# Nanobody design against a polyketide cyclase / dehydrase and lipid transport protein

Target, from the Bacteroidota/Chlorobiota group: MTNWEFKHSVYTRAKRKTAWDFLTDMSNQLRMEPGIEDIELDGPFANGTNGRTIAKTHTQEWQLSEVIEGQQFTITGQTPEQELSLSFSWEFEDEGAGTRLTQTIKGSAADISAYQEIFHGMEENAPKQMARLVEELDQPDTI

Starting nanobody, numbered sequentially rather than by an antibody scheme: QVQLQESGGGLVQPGGSLRLSCAASGTTSSPYVTGWYRQAPGKERELVASIVLPFFFNYAESVEGRFTISRDNVKNTLYLQMNSLKPEDTAMYYCRDFPDGSWGQGTQVTVSS

Backbone model:
Amino acid sequence: MTNWEFKHSVYTRAKRKTAWDFLTDMSNQLRMEPGIEDIELDGPFANGTNGRTIAKTHTQEWQLSEVIEGQQFTITGQTPEQELSLSFSWEFEDEGAGTRLTQTIKGSAADISAYQEIFHGMEENAPKQMARLVEELDQPDTI
Amino acid sequence: QVQLQESGGGLVQPGGSLRLSCAASGTTSSPYVTGWYRQAPGKERELVASIVLPFFFNYAESVEGRFTISRDNVKNTLYLQMNSLKPEDTAMYYCRDFPDGSWGQGTQVTVSS
């Protein structure tokens, strides 16, 4: 098995453009994760733009792809020595007066089974992180 | 083969703080996928916190908001900052670099009044 995938959807009362602007503003991502000290982006939020996530003691490089403004984007990073690749894709769809947000997480490696405990943790934690995101988006001054 | 040594455990009162350390040595130490586990007597070992690239941090529900995982790449050391400790956090704590399945001796954390 060389591939792993997890998908989860949540609903927010926020309009699609509002949700898009929120998730693509790196200062909001930084505020929501206390283990991250900074996020840098080397250009516009567009296909091929490189970025990096800076924690206190390490930096992870990543790249944007599949960017369609207001509709979707993908962030991909990989480990050099372990050859694990992870992609985080977000899709934004109008639903009623609000927005359906879908995250798809994909992992690929020569031996995906070596990461099973980590993937299980991601399956447990991603819905919780997405619920926190919705709480932020559903606040009155965000809607 | 990666050698892991946990330290920083001890006896602490409820509400207290501890900082656990995990020194890694050997040929394969990766800062990109790593974590802390704990095992209380009579219970299964559980994942407490992990770092997964590029910015995914896993935390068990019972420790969310109280514990913070971090790594010092210069010292090649993984940390777990534990605040607002509760008696339920009493356990032997282990660190792990993936995909290595080996476990060390652990470090004991005891929270009691």

All structures and outcomes here are model predictions, not experimental measurements.

## Step 1: Phe57→Gln

The binder's CDR2 takes Phe57→Gln, and predicted affinity is lower than for the starting design, which remains the parent. The phenyl ring lies against a target loop at Glu33, Gly35 and Ile36. Glutamine is smaller and polar, so it may cover that surface less well, but the variant cannot be placed reliably enough to tell.

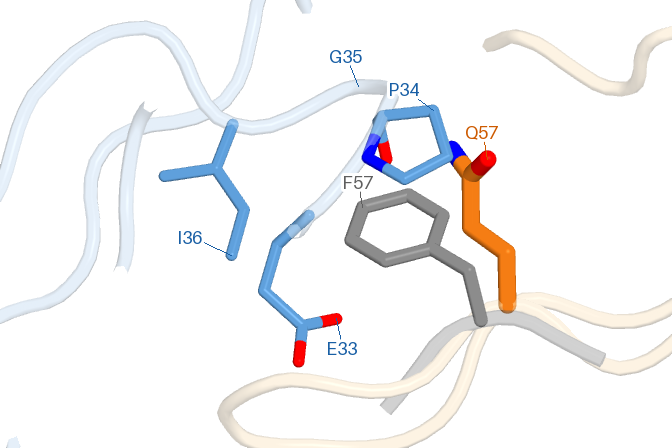
Phe57→Gln beside target Glu33, Pro34, Gly35 and Ile36, with the old side chain gray, the new one orange and target residues blue. Here and below, any dashes link polar atoms that lie close in one sampled model; the description keeps to bonds found in a majority of the models.

## Step 2: Phe98→Ile

With Phe98→Ile in CDR3, predicted affinity is essentially unchanged. Phe98 rests on Tyr115 and Ile118 in a target helix. Isoleucine keeps the hydrophobic character, which may be enough here, although its binding pose is uncertain. The parent keeps phenylalanine.

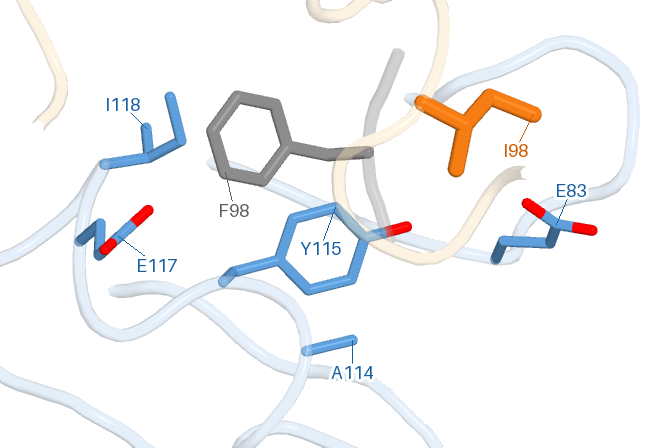
Phe98→Ile near target Ala114, Tyr115, Glu117 and Ile118.

## Step 3: Asn58→Thr

Asn58→Thr in CDR2 leaves predicted affinity about where it was. The asparagine sits against target Gly121 and Met122, farther along the same helix. Threonine is also small and polar, but without a dependable pose its contacts are unknown. The edit is dropped.

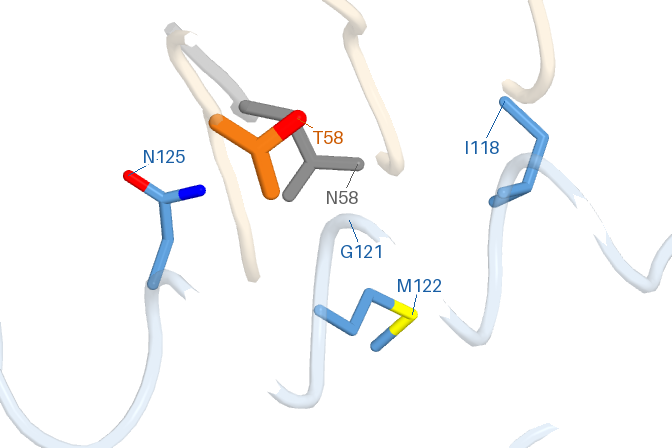
Asn58→Thr near target Ile118, Gly121, Met122 and Asn125.

## Step 4: Ser30→Asn and Pro54→Asp

Ser30→Asn in CDR1 and Pro54→Asp in CDR2 together give much higher predicted affinity, and this design becomes the parent. Ser30 has no consistent contact, whereas Asn30 reaches target Thr79. Pro54 lies against target Gln60, Trp62 and Phe88, while Asp54 instead touches target His58 and hydrogen-bonds to it.

Neighboring contacts shift too. Binder Tyr32 gains target His58, and binder Phe55 gains target Gln60 and Gly77. Binder Phe57 leaves target Ile36, and binder Asn73 loses a backbone hydrogen bond to target Thr57. Removing proline's backbone constraint may let CDR2 settle differently, but the credit cannot be divided between the edits.

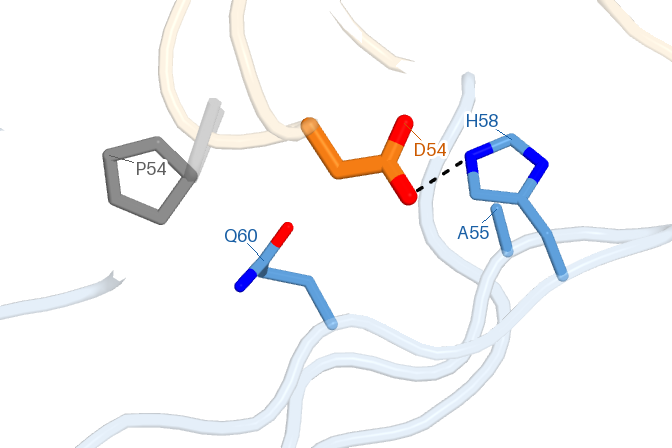
Pro54→Asp near target Ala55, His58 and Gln60, with the old binder superimposed on the new pose.

## Step 5: Phe57→Arg and Pro99→Ile

Predicted affinity holds steady with Phe57→Arg in CDR2 and Pro99→Ile in CDR3. In this parent, Phe57 hydrogen-bonds to target Gln129 through its backbone, while Arg57 only grazes target Ile36, Asn125 and Gln129. Ile99 meets target Glu83 and Tyr115 as the proline does, and binder Tyr32 loses target His58. The pair is tolerated but not kept.

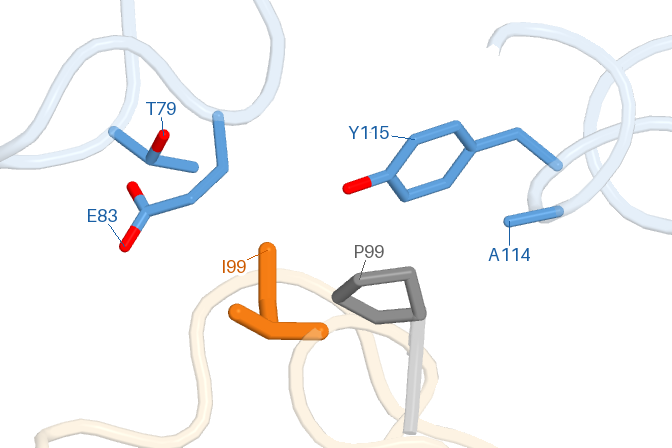
Pro99→Ile near target Thr79, Glu83, Ala114 and Tyr115.

## Step 6: Leu53→Phe and Phe57→Asp

Two CDR2 edits, Leu53→Phe and Phe57→Asp, give much lower predicted affinity. Phe53 keeps the leucine's contacts with target Gln60, Gln78, Thr79 and Leu86 and adds Gly77 and Leu84, while binder Phe55 loses Gly77. Asp57 gives up the backbone hydrogen bond and only brushes target Asn125 and Gln129.

The larger ring may crowd its neighbor, or the carboxylate may be unwelcome near target Glu33. Either edit could be responsible, and both are discarded.

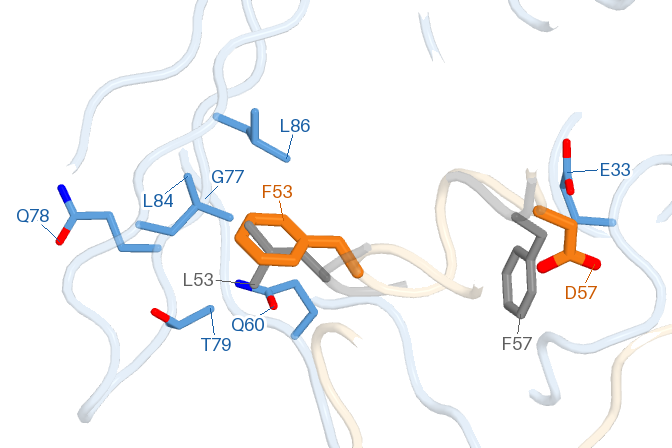
Leu53→Phe and Phe57→Asp with target Glu33, Gln60, Gly77, Thr79, Leu84 and Leu86.

## Step 7: Phe55→Asn and Tyr59→Val

Predicted affinity is far lower when CDR2 carries Phe55→Asn and Tyr59→Val, so the parent stays. Phe55 covers a largely hydrophobic patch formed by target Gln60, Trp62, Ile75, Gly77 and Phe88. Asn55 leaves it to hydrogen-bond with target Thr53, while Val59 preserves the backbone hydrogen bond to target Asn125.

Binder Val52 and Leu53 pick up target Leu86 and Gly77, respectively, but this does not compensate. Uncovering the patch is the likelier cause, though the edits are not tested separately.

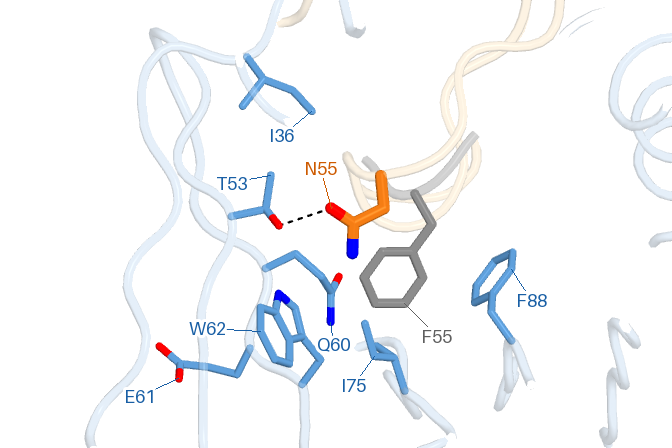
Phe55→Asn among target Thr53, Gln60, Trp62, Ile75 and Phe88.

## Step 8: Ser50→Gly and Phe57→Tyr

Combining Ser50→Gly and Phe57→Tyr in CDR2 makes predicted affinity lower. Position 50 is only just in reach of target Ile118 with either residue, and Tyr57 retains the backbone hydrogen bond to target Gln129. Binder Leu53 loses target Gln78. Glycine might loosen the loop, or the added hydroxyl might fit poorly, but the contacts offer little explanation. Neither edit is kept.

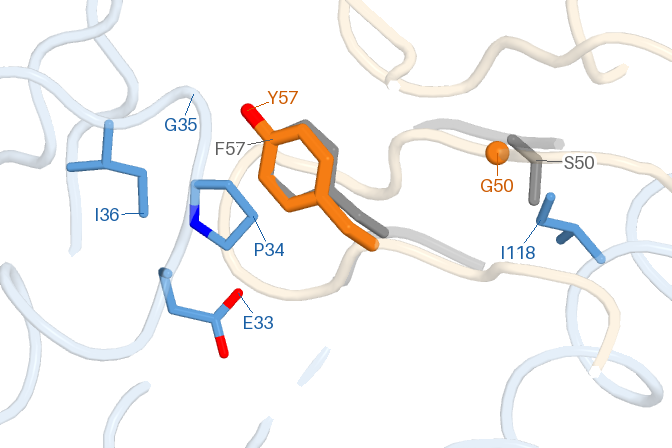
Phe57→Tyr and Ser50→Gly with target Glu33, Pro34, Gly35, Ile36 and Ile118.

## Step 9: Pro99→Ile

On its own, Pro99→Ile makes no clear difference to predicted affinity and is not adopted. Both side chains touch target Glu83 and Tyr115. Elsewhere, binder Phe55 gains target Leu86, binder Tyr32 loses target His58, and binder Tyr59 loses its hydrogen bond to target Asn125. Since this edit is neutral alone, the arginine in step 5 is probably close to neutral too.

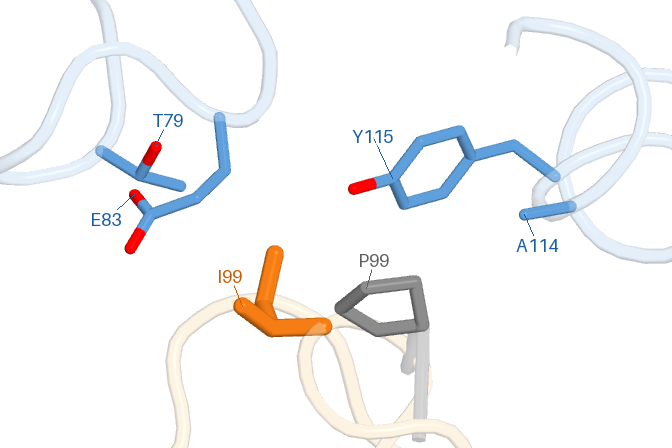
Pro99→Ile beside target Thr79, Glu83, Ala114 and Tyr115.

## Step 10: Phe56→Gln and Pro99→Val

With Phe56→Gln in CDR2 and Pro99→Val in CDR3, predicted affinity is lower, and the parent stands. Phe56 spans from Phe88 on a target strand to Met122, Asn125, Ala126 and Gln129 on the helix. Gln56 reaches only Phe88 and Met122. Val99 keeps target Glu83 but loses Tyr115, and binder Tyr59 no longer bonds to target Asn125. A polar amide probably fills the space between strand and helix less well than a ring, though the valine may share the cost.

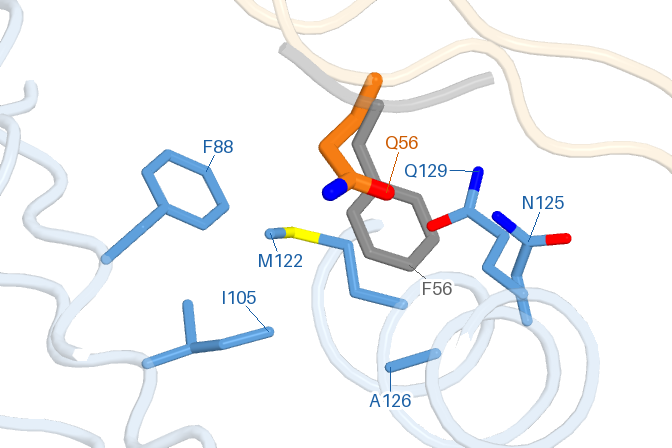
Phe56→Gln among target Phe88, Ile105, Met122, Asn125, Ala126 and Gln129.

## Step 11: Asp54→Gly

Asp54→Gly has little effect on predicted affinity, and aspartate is retained. Glycine cannot make the side-chain hydrogen bond to target His58 and only skims that residue and Ala55. Binder Phe55 trades target Trp62 and Gly77 for Ile36 and Thr53, binder Leu53 loses target Gln78, and binder Asn73 bonds to the backbone of target Thr57.

The bond to His58 therefore looks dispensable. The gain in step 4 may owe more to losing proline, or to Asn30, than to aspartate itself.

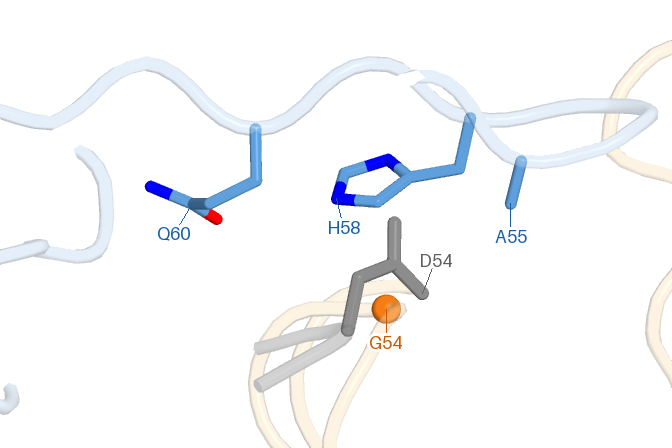
Asp54→Gly near target Ala55, His58 and Gln60.

## Step 12: Asp54→Tyr and Tyr59→Ser

The CDR2 pair Asp54→Tyr and Tyr59→Ser matches the parent in predicted affinity and is set aside. Tyr54 rests against target His58 without the hydrogen bond. Ser59 keeps the bond to target Asn125, which is made by the backbone and needs no particular side chain. Both positions appear permissive, which points further toward Phe55→Asn as the cause in step 7.

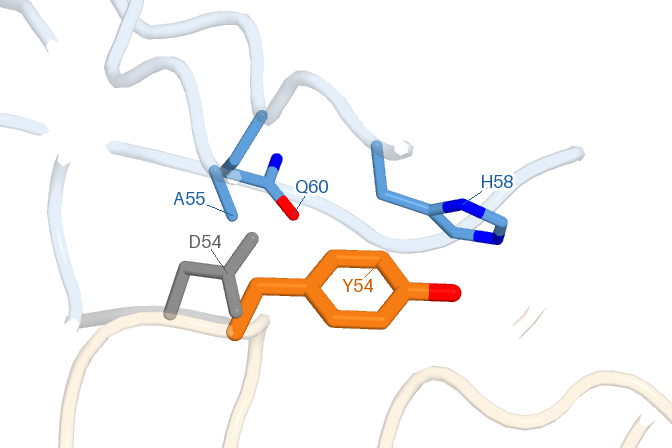
Asp54→Tyr beside target Ala55, His58 and Gln60.

## Step 13: Phe55→Leu and Phe56→Trp

Predicted affinity is higher with Phe55→Leu and Phe56→Trp, and both CDR2 edits pass into the new parent. Leu55 still covers target Gln60, Trp62 and Phe88, though no longer Ile75 or Gly77. Trp56 keeps all the phenylalanine's partners and extends to target Ile105. Binder Phe57 regains target Ile36, while binder Tyr32 loses target His58.

The indole plausibly fills the space between strands and helix more fully, with the smaller leucine making room while staying hydrophobic. The benefit is shown only for the pair.

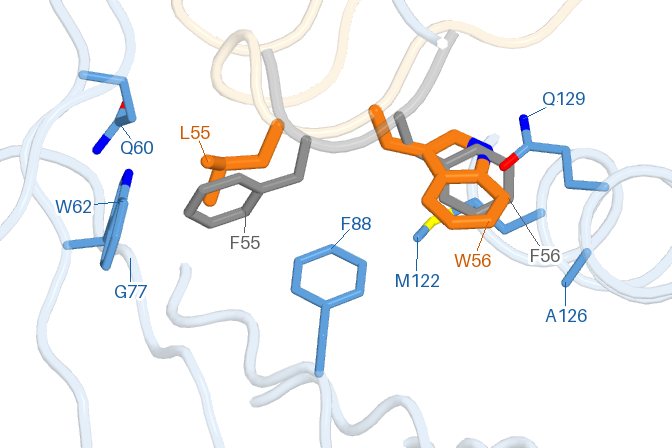
Phe56→Trp and Phe55→Leu among target Gln60, Trp62, Phe88, Met122, Ala126 and Gln129.

## Step 14: Ser29→Asp

Ser29→Asp in CDR1 yields higher predicted affinity and is carried forward as the parent. Neither residue makes lasting contact with the target. Elsewhere, binder Asn58 loses target Met122, and binder Arg71 loses its packing and hydrogen bond with target His58. The contacts do not explain the gain, which could be an indirect effect on loop shape.

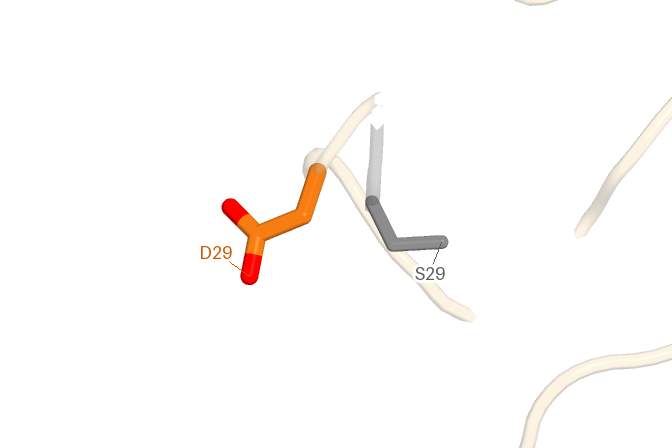
Ser29→Asp, with no target residue close enough to be drawn.

## Step 15: Val33→His and Pro99→Lys

Val33→His in CDR1 with Pro99→Lys in CDR3 leaves predicted affinity much lower. Val33 sits on target Tyr115 and Ile118, but His33 keeps only Tyr115. Lys99 forms a salt bridge with target Glu83 and loses Tyr115. Binder Phe98 also leaves Tyr115, and the framework's Tyr37 and Val74 stop packing against target Glu117 and Thr57, respectively.

The salt bridge and scattered new CDR2 contacts do not offset this. More polar side chains probably disrupt the hydrophobic cluster on the helix, and both edits are dropped.

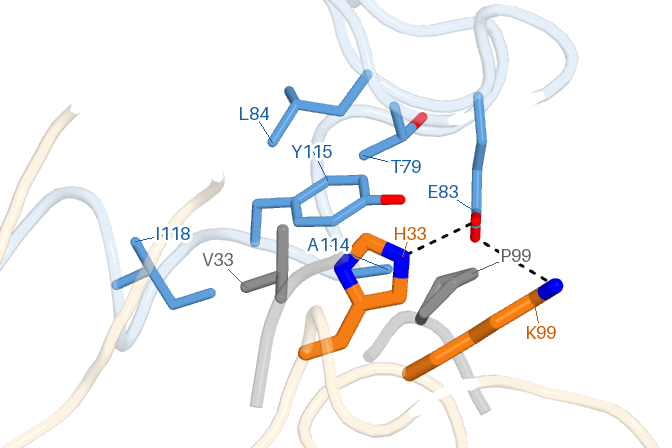
Val33→His and Pro99→Lys near target Glu83, Leu84, Tyr115 and Ile118.

## Step 16: Phe57→Leu and Phe98→Pro

For Phe57→Leu in CDR2 and Phe98→Pro in CDR3, predicted affinity is far lower, and the parent is unchanged. Leu57 hydrogen-bonds to target Gln129 through its backbone but loses the ring's contacts with Glu33 and Ile36. Pro98 touches target Ala114 and Tyr115 and misses Ile118.

Binder Val52, Leu55 and Trp56 lose target Ile118, Gln60 and Asn125, respectively, and binder Asp29 comes near the like-charged target Glu81. Despite small gains at binder Leu53 and Asp54, the interface seems to loosen, possibly through lost ring packing or a proline-distorted CDR3.

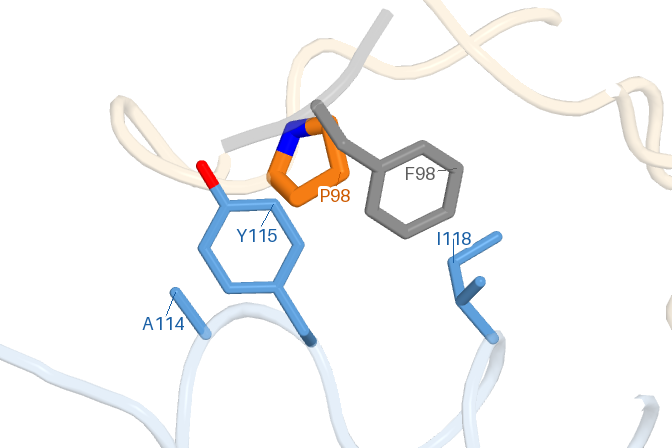
Phe98→Pro beside target Ala114, Tyr115 and Ile118.

## Step 17: Phe57→Thr

The single edit Phe57→Thr gives much lower predicted affinity and is not kept. Phenylalanine reaches target Glu33 and Ile36, whereas threonine finds no stable contact. Binder Leu55 loses target Trp62, binder Asp54 gains packing on target His58, and binder Asn58 shifts its hydrogen bonding from the backbone of target Gly121 to that of Ile118 and Met122. A short, branched side chain probably both vacates the loop surface and unsettles CDR2.

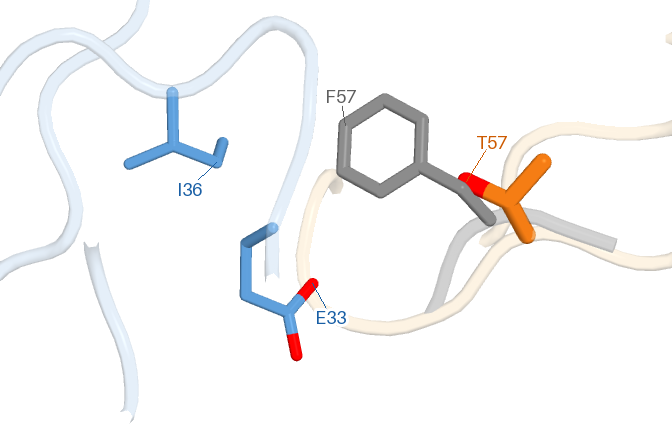
Phe57→Thr beside target Glu33 and Ile36.

## Final design

The best design comes from step 14 and carries Ser29→Asp, Ser30→Asn, Pro54→Asp, Phe55→Leu and Phe56→Trp. Its predicted affinity is much higher than the starting design's, and its interface is modelled with confidence.

Final sequence: QVQLQESGGGLVQPGGSLRLSCAASGTTDNPYVTGWYRQAPGKERELVASIVLDLWFNYAESVEGRFTISRDNVKNTLYLQMNSLKPEDTAMYYCRDFPDGSWGQGTQVTVSS

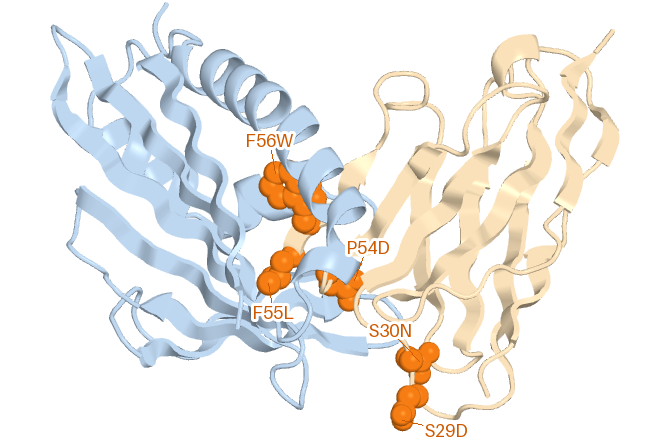
The final complex, with the target pale blue, the binder pale orange and side chains that differ from the start as orange spheres.

## What the target wants from a binder

The predictions favor a hydrophobic CDR2 between the target's strands and helix. Binder position 55 suits leucine or phenylalanine against target Trp62 and Phe88. Position 56 suits a large aromatic, with tryptophan reaching target Ile105 when paired with Leu55. Binder Val52 and Leu53 add packing around target Leu86. Position 57 is safest as phenylalanine against target Glu33 and Ile36, although the long arginine appears tolerated.

Binder Val33, Phe98 and Pro99 form a second nonpolar cluster around target Tyr115 and Ile118, and isoleucine is tolerated at 98 or 99. Binder Tyr37 and Arg96 engage target Glu117, while binder Glu61 and Glu64 pair with target Lys128 and Arg132, though no step tests these polar contacts. Binder positions 54 and 59 accept varied side chains. Asp29 is favored, and Asn30 and Asp54 are favored as a pair over the original serine and proline.

The predictions disfavor glutamine or threonine at binder position 57. On the weaker evidence of paired edits, they also disfavor polar replacements at 33, 55 and 56, proline at 98, and giving up hydrophobic packing for a new hydrogen bond or salt bridge.